# Reshaping a helical minibinder against a DjlA N-terminal domain protein

The target is a co-chaperone DjlA N-terminal domain-containing protein from Alphaproteobacteria. The site is largely helical, combining a hydrophobic stretch at the N-terminus with a later helix that carries both nonpolar and charged side chains.

Target sequence: MFDRILDLLMPGDAPRAAMEVPVAVAALLVEAARMDDRFDPAERTAIRRLLGQRFDLDAAAIDRLIDAAERAVEGSSALYRFTRVVAERFDPAARISMIEMLWEVAYADGVLDPEEDALIRRIAGLIFVEDHERGAARRRVLARLGQGPGHEPEAGQRPGQGSKRGPWG

Starting minibinder, 83 residues: SKLEEVKEIVKETKPEELAEFAPELSWLFMIYIKLNGANEKVDKAFNNFYYSVYAGDPEESIEFLLELVEALIELEEEEEEAQ

In silico complex, binder last:
């Protein structure tokens, strides 16, 4: 049923990317935030900020995206499904930026849980980010967090290549 | 139209099948609206559908989804008449 509706309403690559990419990114961030059964306000605020930096969505749309992602990650194949979207639609630089976003969520309250570290390693493997790239991404995130909470990147610091709106359509 | 085909698919869907993918449907229609535009009727219908998805009433969700699709069909017709 859903695939039939998707094929009718989102024909072509750009509209399908606009539907799939934000859900996949949001779902992976929510999965990292909920790994230890804690989804606190600091993690939700970090996810909201990261999604707002990547996608042309207003605040209400971002909150609805997070709600959809929370429900979508309850599925038994969620991790594999959403990493597949990232692996297929992101270029290598954008995949590394996805890993940076995961580290930012994991460090949102200043404490890295071993289960969150294991999840990020698993996601990196599924989206073809090498160990040295994952480690470098972690170091960049920690350096940025040392500058203070709520620091937002400049427009030219967005992940991915091409337009400032990114591949998410 | 493609929206008329969607309307027929929704009509044939059992409430429990809708519940399985209702979150993805709510996101899909939000993106569709962002790409194609909305009016007050579409926005109200979308909000009703959205809240029904998370309130856990599958039969109400089908009704609101049909109202949303119908509102989108009406908007599409209005835009065609204006061209």
């Amino acid at each position: 049923m859903f695939d039939r509706i998707l094929d009718l309403l989102m024909p072509g690559d750009a509209p399908r990317a606009a539907m799939e990419v934000p859900v996949a990114v949001a779902a992976l961030l929510v999965e990292a935030a909920r790994m230890d059964d804690r989804f606190d306000p600091a993690e939700r605020t970090a996810i909201r900020r990261l999604l707002g930096q990547r996608f042309d969505l207003d605040a209400a749309a971002i909150d609805r995206l997070i709600d959809a992602a929370e429900r979508a990650v309850e599925g038994s194949s969620a991790l594999y499904r959403f990493t597949r979207v990232v692996a297929e639609r992101f270029d290598p630089a954008a995949r590394i930026s996805m890993i940076e976003m995961l580290w930012e969520v994991a460090y949102a309250d200043g404490v890295l849980d071993p289960e969150e570290d294991a999840l990020i390693r698993r996601i990196a493997g599924l989206i073809f980010v090498e160990d040295h790239e994952r480690g470098a991404a972690r170091r960049r995130v920690l350096a940025r967090l040392g500058q203070g909470p709520g620091h937002e990147p400049e427009a030219g610091q967005r992940p991915g290549q091409g337009s400032k709106r990114g591949p998410w359509g | 139209s493609k929206l008329e085909e969607v309307k027929e698919i929704v009509k044939e869907t059992k409430p429990e099948e809708l519940a399985e993918f209702a979150p993805e449907l709510s996101w899909l229609f939000m993106i569709y609206i962002k790409l194609n535009g909305a009016n007050e009727k579409v926005d109200k219908a979308f909000n009703n559908f959205y809240y029904s998805v998370y309130a856990g009433d599958p039969e109400e969700s089908i009704e609101f989804l049909l109202e949303l699709v119908e509102a989108l069909i009406e908007l599409e017709e209005e835009e065609e008449e204006a061209q």

All structures and binding effects here come from computation and have yet to be tested by experiment. Each step makes substitutions in the template, meaning the best design so far.

## Step 1: M30→Q + K34→E + G56→D

On the binder's second helix, M30 rests against target A61 and R64, while K34 touches target L57 and hydrogen-bonds to the backbone of D56. Binder G56 lies in a loop with no consistent partner.

Predicted binding is essentially unchanged, and the template stays. Q30 keeps only target R64, E34 just grazes A61, and the new aspartate makes no steady contact. Elsewhere, binder P23 gains target A68 and A72 while binder L3 loses target L9, so gains may offset losses.

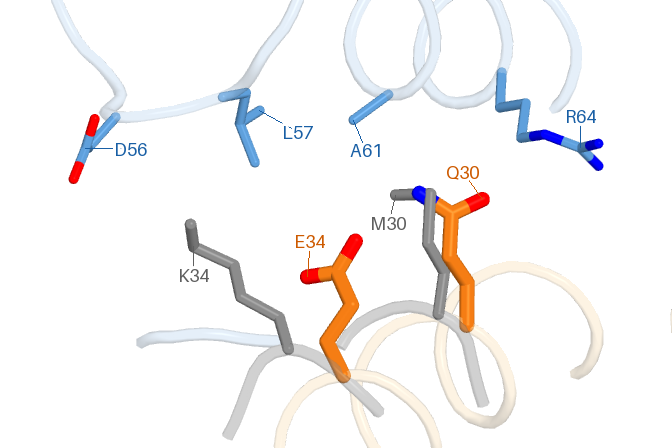
Binder M30→Q + K34→E near target D56, L57, A61 and R64, with old side chains in gray, new ones in orange and target residues in blue. Here and below, any dashes link polar atoms that lie close in one sampled model; only those that persist from model to model count as bonds in the text.

## Step 2: T13→Y + Y32→S + Y50→I

Binder loop residue T13 touches target M1, and Y32 on the second helix meets target L9. On the third helix, Y50 leans on target R64 and hydrogen-bonds to D67.

The combination is predicted to weaken binding greatly and is dropped. No reliable complex emerges, so there are no new contacts to inspect. Serine offers little nonpolar surface and isoleucine has no hydroxyl, so losing either tyrosine could matter, but the effects cannot be separated.

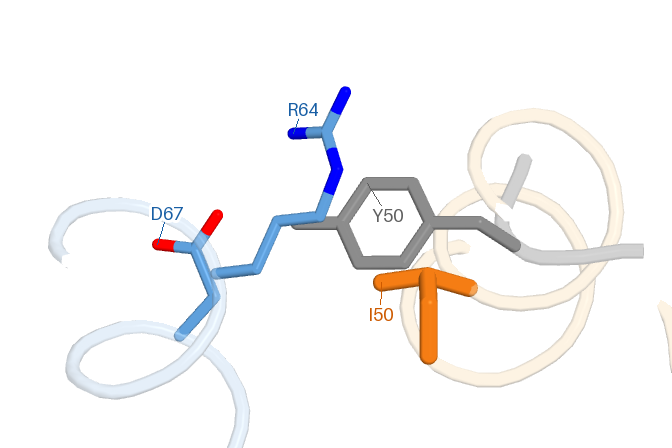
Binder Y50→I with target R64 and D67.

## Step 3: Y54→L

Y54, on the binder's third helix, lies against target D67 and R71.

Leucine is predicted to strengthen binding, and this design becomes the template. L54 still touches target D67, and its backbone hydrogen-bonds to R71. Binder F21 gains target R81 and binder P23 gains target A68 and A72, although binder K34 loses its hydrogen bond. The smaller side chain may let the helices settle differently against the target.

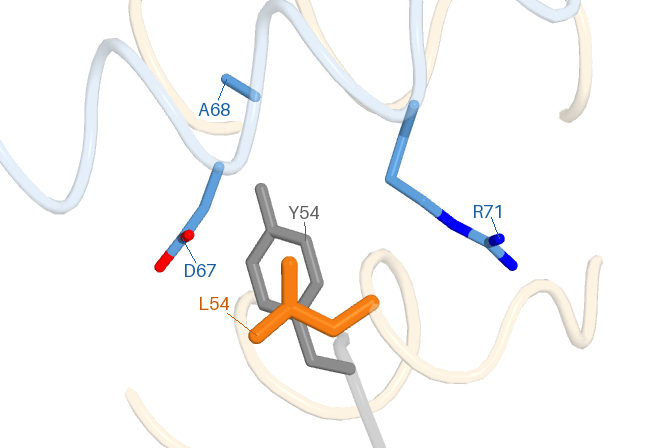
Binder Y54→L beside target D67, A68 and R71.

## Step 4: I9→V + F21→P + W27→R

I9, on the binder's first helix, contacts target R4 and I5. On the second, F21 touches target M1, F2 and R81, while W27 nestles among target M19, P22, V23, L57 and L65 and hydrogen-bonds to the M19 backbone.

Predicted binding weakens sharply, and the template is kept. The binder cannot be placed with confidence. A proline within a helix and a charge in a hydrophobic pocket are both plausible causes.

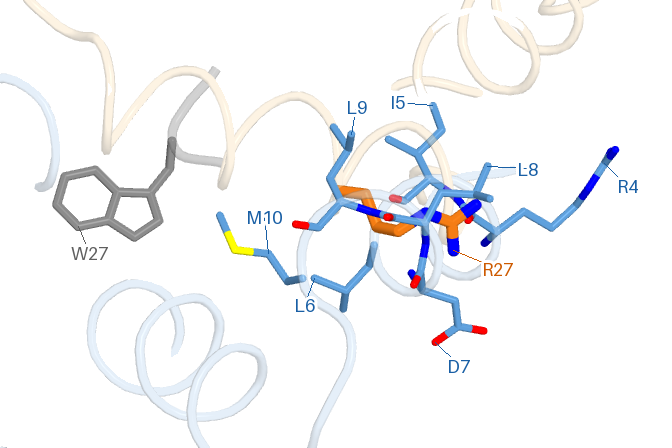
The binder variant with W27→R, laid onto the template's pose, with target residues R4 through M10.

## Step 5: E24→Q

Binder E24, on the second helix, lies against target F2 and forms a salt bridge with R81.

This substitution is predicted to weaken binding and is not kept. Q24 retains target F2 and adds F82, but the salt bridge is gone. Because glutamine is nearly the same shape as glutamate, the missing charge is the likeliest explanation.

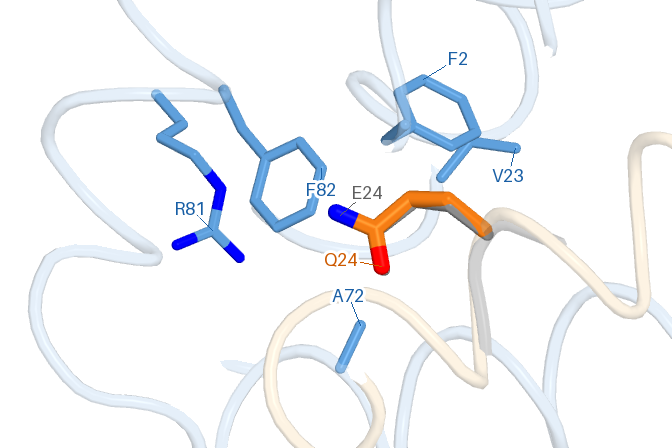
Binder E24→Q among target F2, V23, A72, R81 and F82.

## Step 6: L25→Y

The next binder residue, L25, contacts M1, F2 and I5 at the target's N-terminus.

Weaker binding is predicted, so leucine stays. Y25 keeps target F2 and I5 and hydrogen-bonds to the F2 backbone, but it loses M1, and binder F21 parts from target R81. The new hydrogen bond apparently does not repay the cost of fitting a larger, more polar side chain here.

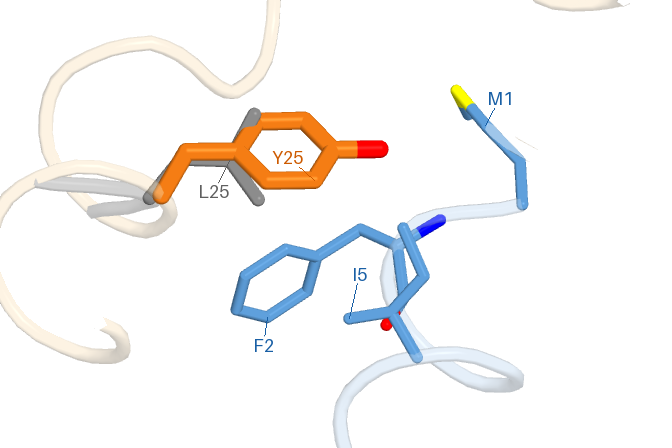
Binder L25→Y with target M1, F2 and I5.

## Step 7: L28→M

In the template, L28 on the binder's second helix touches target L6 and M19.

Methionine leaves predicted binding about level and is not adopted. M28 keeps both partners and also reaches target I5 and M10. The wider reach brings no clear benefit, perhaps because a flexible side chain costs more to hold in place.

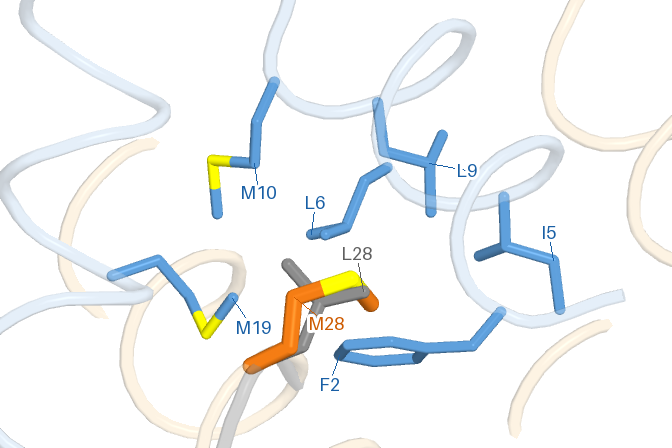
Binder L28→M among target F2, I5, L6, L9, M10 and M19.

## Step 8: V6→F + E17→W + E24→F

Binder V6, on the first helix, meets target I5, L8 and L9. On the second, E17 brushes target M1, and E24 touches target F2 and pairs with R81.

Together these are predicted to weaken binding, leaving the template as it is. F6 contacts target I5 and L9, W17 target M1 and I5, and F24 target F2 and A72. The salt bridge disappears, binder I9 loses target I5, and binder T13 and F21 lose target M1. The lost charge echoes step 5, and the rings may also displace their neighbours.

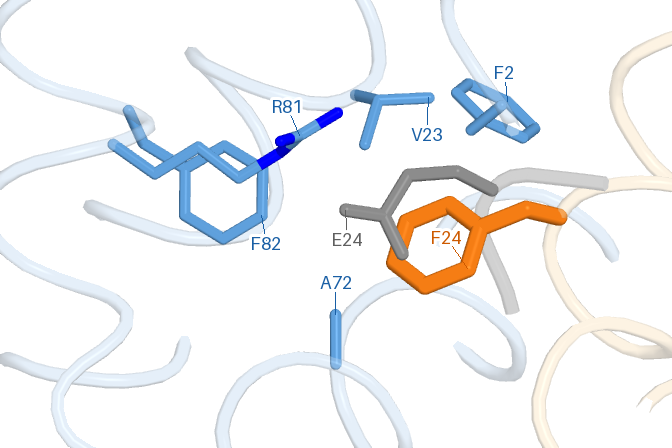
Binder E24→F with target F2, V23, A72, R81 and F82.

## Step 9: Y32→L

Binder Y32, on the second helix, has target L9 as its partner.

This single substitution is predicted to weaken binding severely and is discarded. No dependable binding arrangement remains. Hydrophobic character alone seems insufficient here, though the modest contact with target L9 does not explain so large an effect. The tyrosine might also support the binder's own fold.

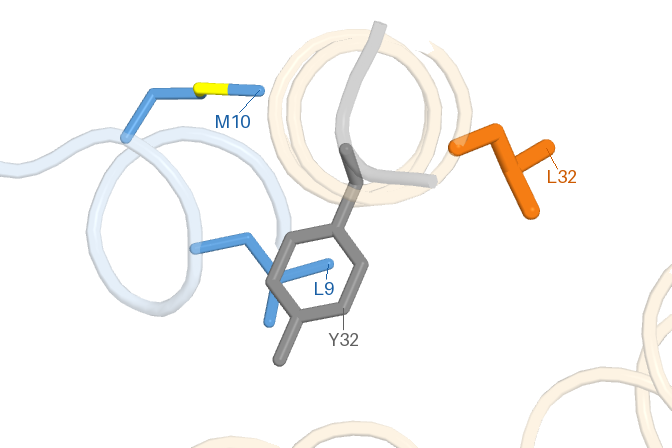
Binder Y32→L, overlaid on the template's pose, with target L9 and M10.

## Step 10: P23→F + S26→D + F46→L

On the binder's second helix, P23 touches target A68, R71 and A72, and S26 only skims A68. F46, on the third, rests against target R64.

The prediction is for stronger binding, and all three enter the template. F23 lies against target D67, A68 and R71, D26 forms a salt bridge with target R64, and L46 has only a glancing contact with that arginine. Binder L28 gains target I5 and binder I31 gains target A18 and M19, while binder F21 gives up target M1 and R81. The new charge pair is an appealing explanation, as is replacing a helical proline, but neither is tested alone.

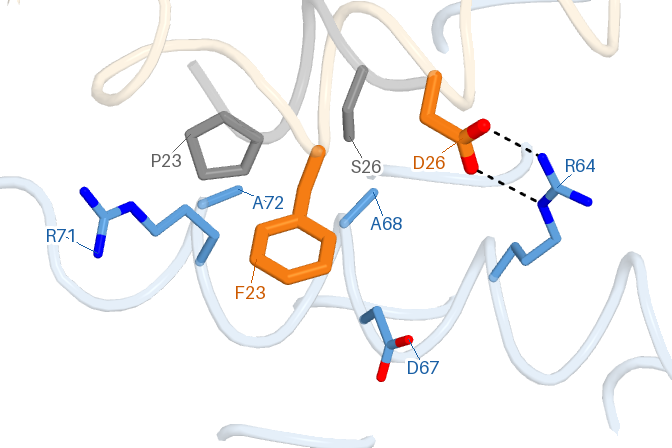
Binder P23→F + S26→D facing target R64, D67, A68, R71 and A72.

## Step 11: I9→S + W27→L + Y32→L

Binder I9 contacts target R4 and I5, W27 occupies the pocket around target M19 and V23, and Y32 meets target L9.

A large loss of binding is predicted, with no trustworthy complex, and the template stands. Y32→L did as much by itself in step 9, so this result says little about the other two substitutions, although both remove nonpolar surface.

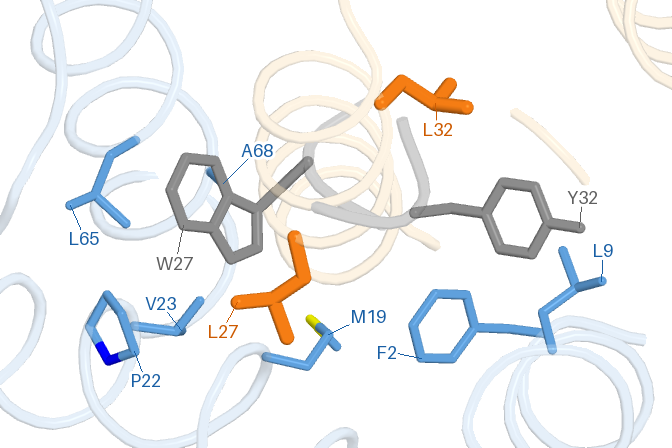
Binder W27→L + Y32→L, laid onto the template's pose, with target L9, M19, P22, V23 and L65 among the residues drawn.

## Step 12: F21→Y

Binder F21, on the second helix, now contacts just target F2.

Tyrosine makes no appreciable difference to predicted binding, so phenylalanine is retained. Y21 meets the same target residue, suggesting that the ring provides the contact and the hydroxyl is simply tolerated.

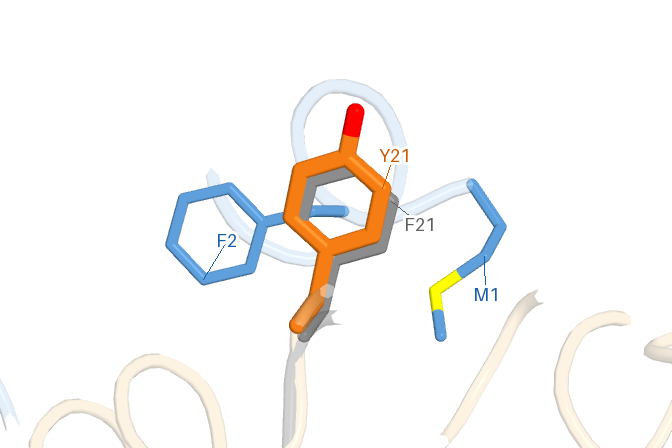
Binder F21→Y next to target M1 and F2.

## Step 13: K2→R + K11→Q + M30→L

On the binder's first helix, K2 grazes target L8 and K11 has no lasting target contact. M30, on the second, sits against target A61 and R64.

This set is predicted to strengthen binding and gives the new template. R2 makes fuller contact with target L8, Q11 remains uninvolved, and L30 keeps target A61 and R64. Arginine's added contact or leucine's less flexible fit could contribute, but the gain belongs to the set as a whole.

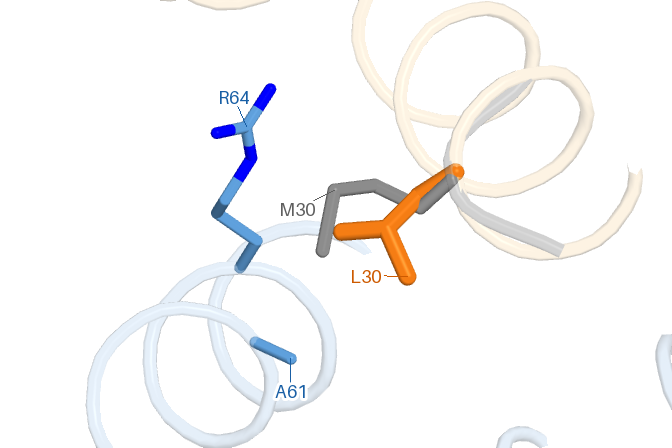
Binder M30→L against target A61 and R64.

## Step 14: R2→V + W27→Y + L30→G

Binder R2 touches target L8, and L30 touches target A61 and R64. Binder W27 fills its hydrophobic pocket and hydrogen-bonds to the backbone of target M19.

Binding is predicted to weaken drastically, and none of these is carried forward. V2 still meets target L8. Y27 keeps target M19, V23 and L65 but loses P22, L57 and the hydrogen bond, while G30 has no stable contact. An underfilled pocket and a helix loosened by glycine are both reasonable suspects.

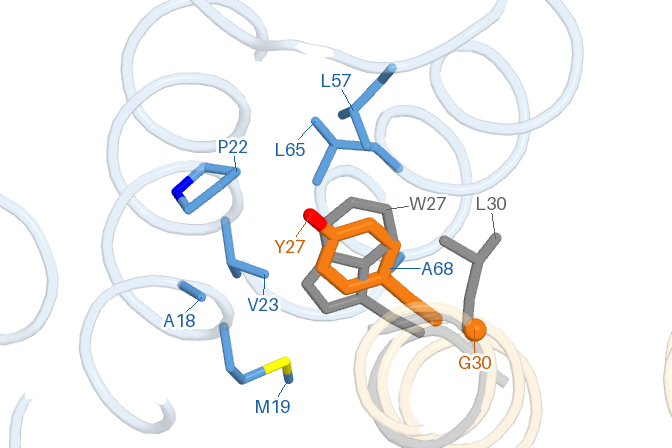
Binder W27→Y + L30→G with target A18, M19, P22, V23, L57, L65 and A68.

## Step 15: I9→V

Binder I9, on the first helix, lies against target R4 and I5.

Predicted binding holds steady, and the template keeps isoleucine. V9 retains target I5 and exchanges R4 for M1. This tolerance suggests that the loss in step 4 comes mainly from F21→P, W27→R or both, although the template has changed since then.

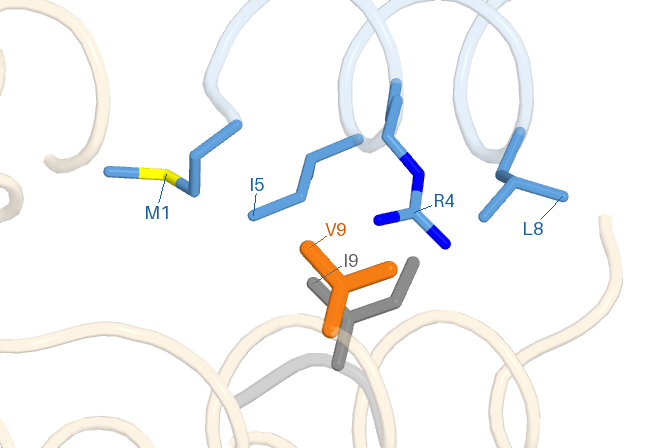
Binder I9→V near target M1, R4, I5 and L8.

## Step 16: R2→Y + L18→P + L35→V

Binder R2 contacts target L8. Toward opposite ends of the second helix, L18 touches target M1 and L35 touches target M10 and P15.

Much weaker binding is predicted, and the variant is set aside. Its position on the target is too uncertain to assign contacts. Proline may disturb the main binding helix, though the other substitutions cannot be cleared.

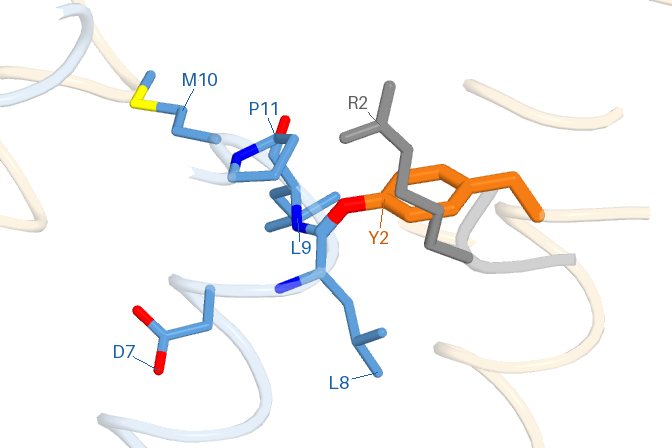
Binder R2→Y with target D7, L8, L9, M10 and P11.

## The resulting design

The best design is the template from step 13, which is predicted to bind far more strongly than the start and has a confidently modelled interface. It carries K2→R + K11→Q + P23→F + S26→D + M30→L + F46→L + Y54→L.

Final sequence: SRLEEVKEIVQETKPEELAEFAFELDWLFLIYIKLNGANEKVDKALNNFYYSVLAGDPEESIEFLLELVEALIELEEEEEEAQ

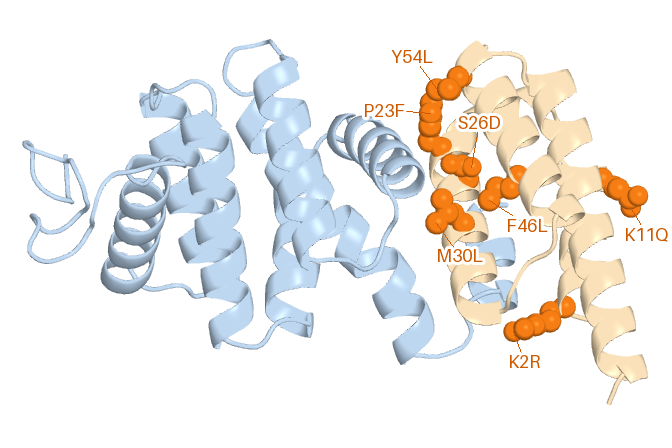
The whole final complex, with the target in pale blue, the binder in pale orange and side chains that differ from the start as orange spheres.

## What this target wants from a binder

The predictions favor a hydrophobic face centred on the binder's second helix. Binder L25 and L28 cover the target's N-terminal helix, helped by V6 and I9 from the first helix, while binder I31 and L35 extend the surface around target M10. Conservative changes are tolerated at binder positions 9, 21 and 28, but leucine is preferred to tyrosine at 25, and tyrosine is strongly preferred to leucine at 32. Tryptophan at 27 supplies both bulk and a hydrogen bond to the target backbone. Every variant replacing it fares far worse in the predictions, though always alongside other substitutions.

Around target R64, D67 and R71, the favored binder combines an acid at 26, polar contacts from N47 and Y50, phenylalanine at 23 and leucines at 30 and 46, none of them tested singly. Single substitutions support leucine over tyrosine at 54 and glutamate over glutamine at 24, although the final model shows neither a target contact for binder L54 nor the salt bridge from binder E24 to target R81.

On balance, the predictions argue against introducing proline or glycine into the binder's second helix, replacing W27 or Y32, removing the charge at 24, and crowding the target's N-terminus with larger rings.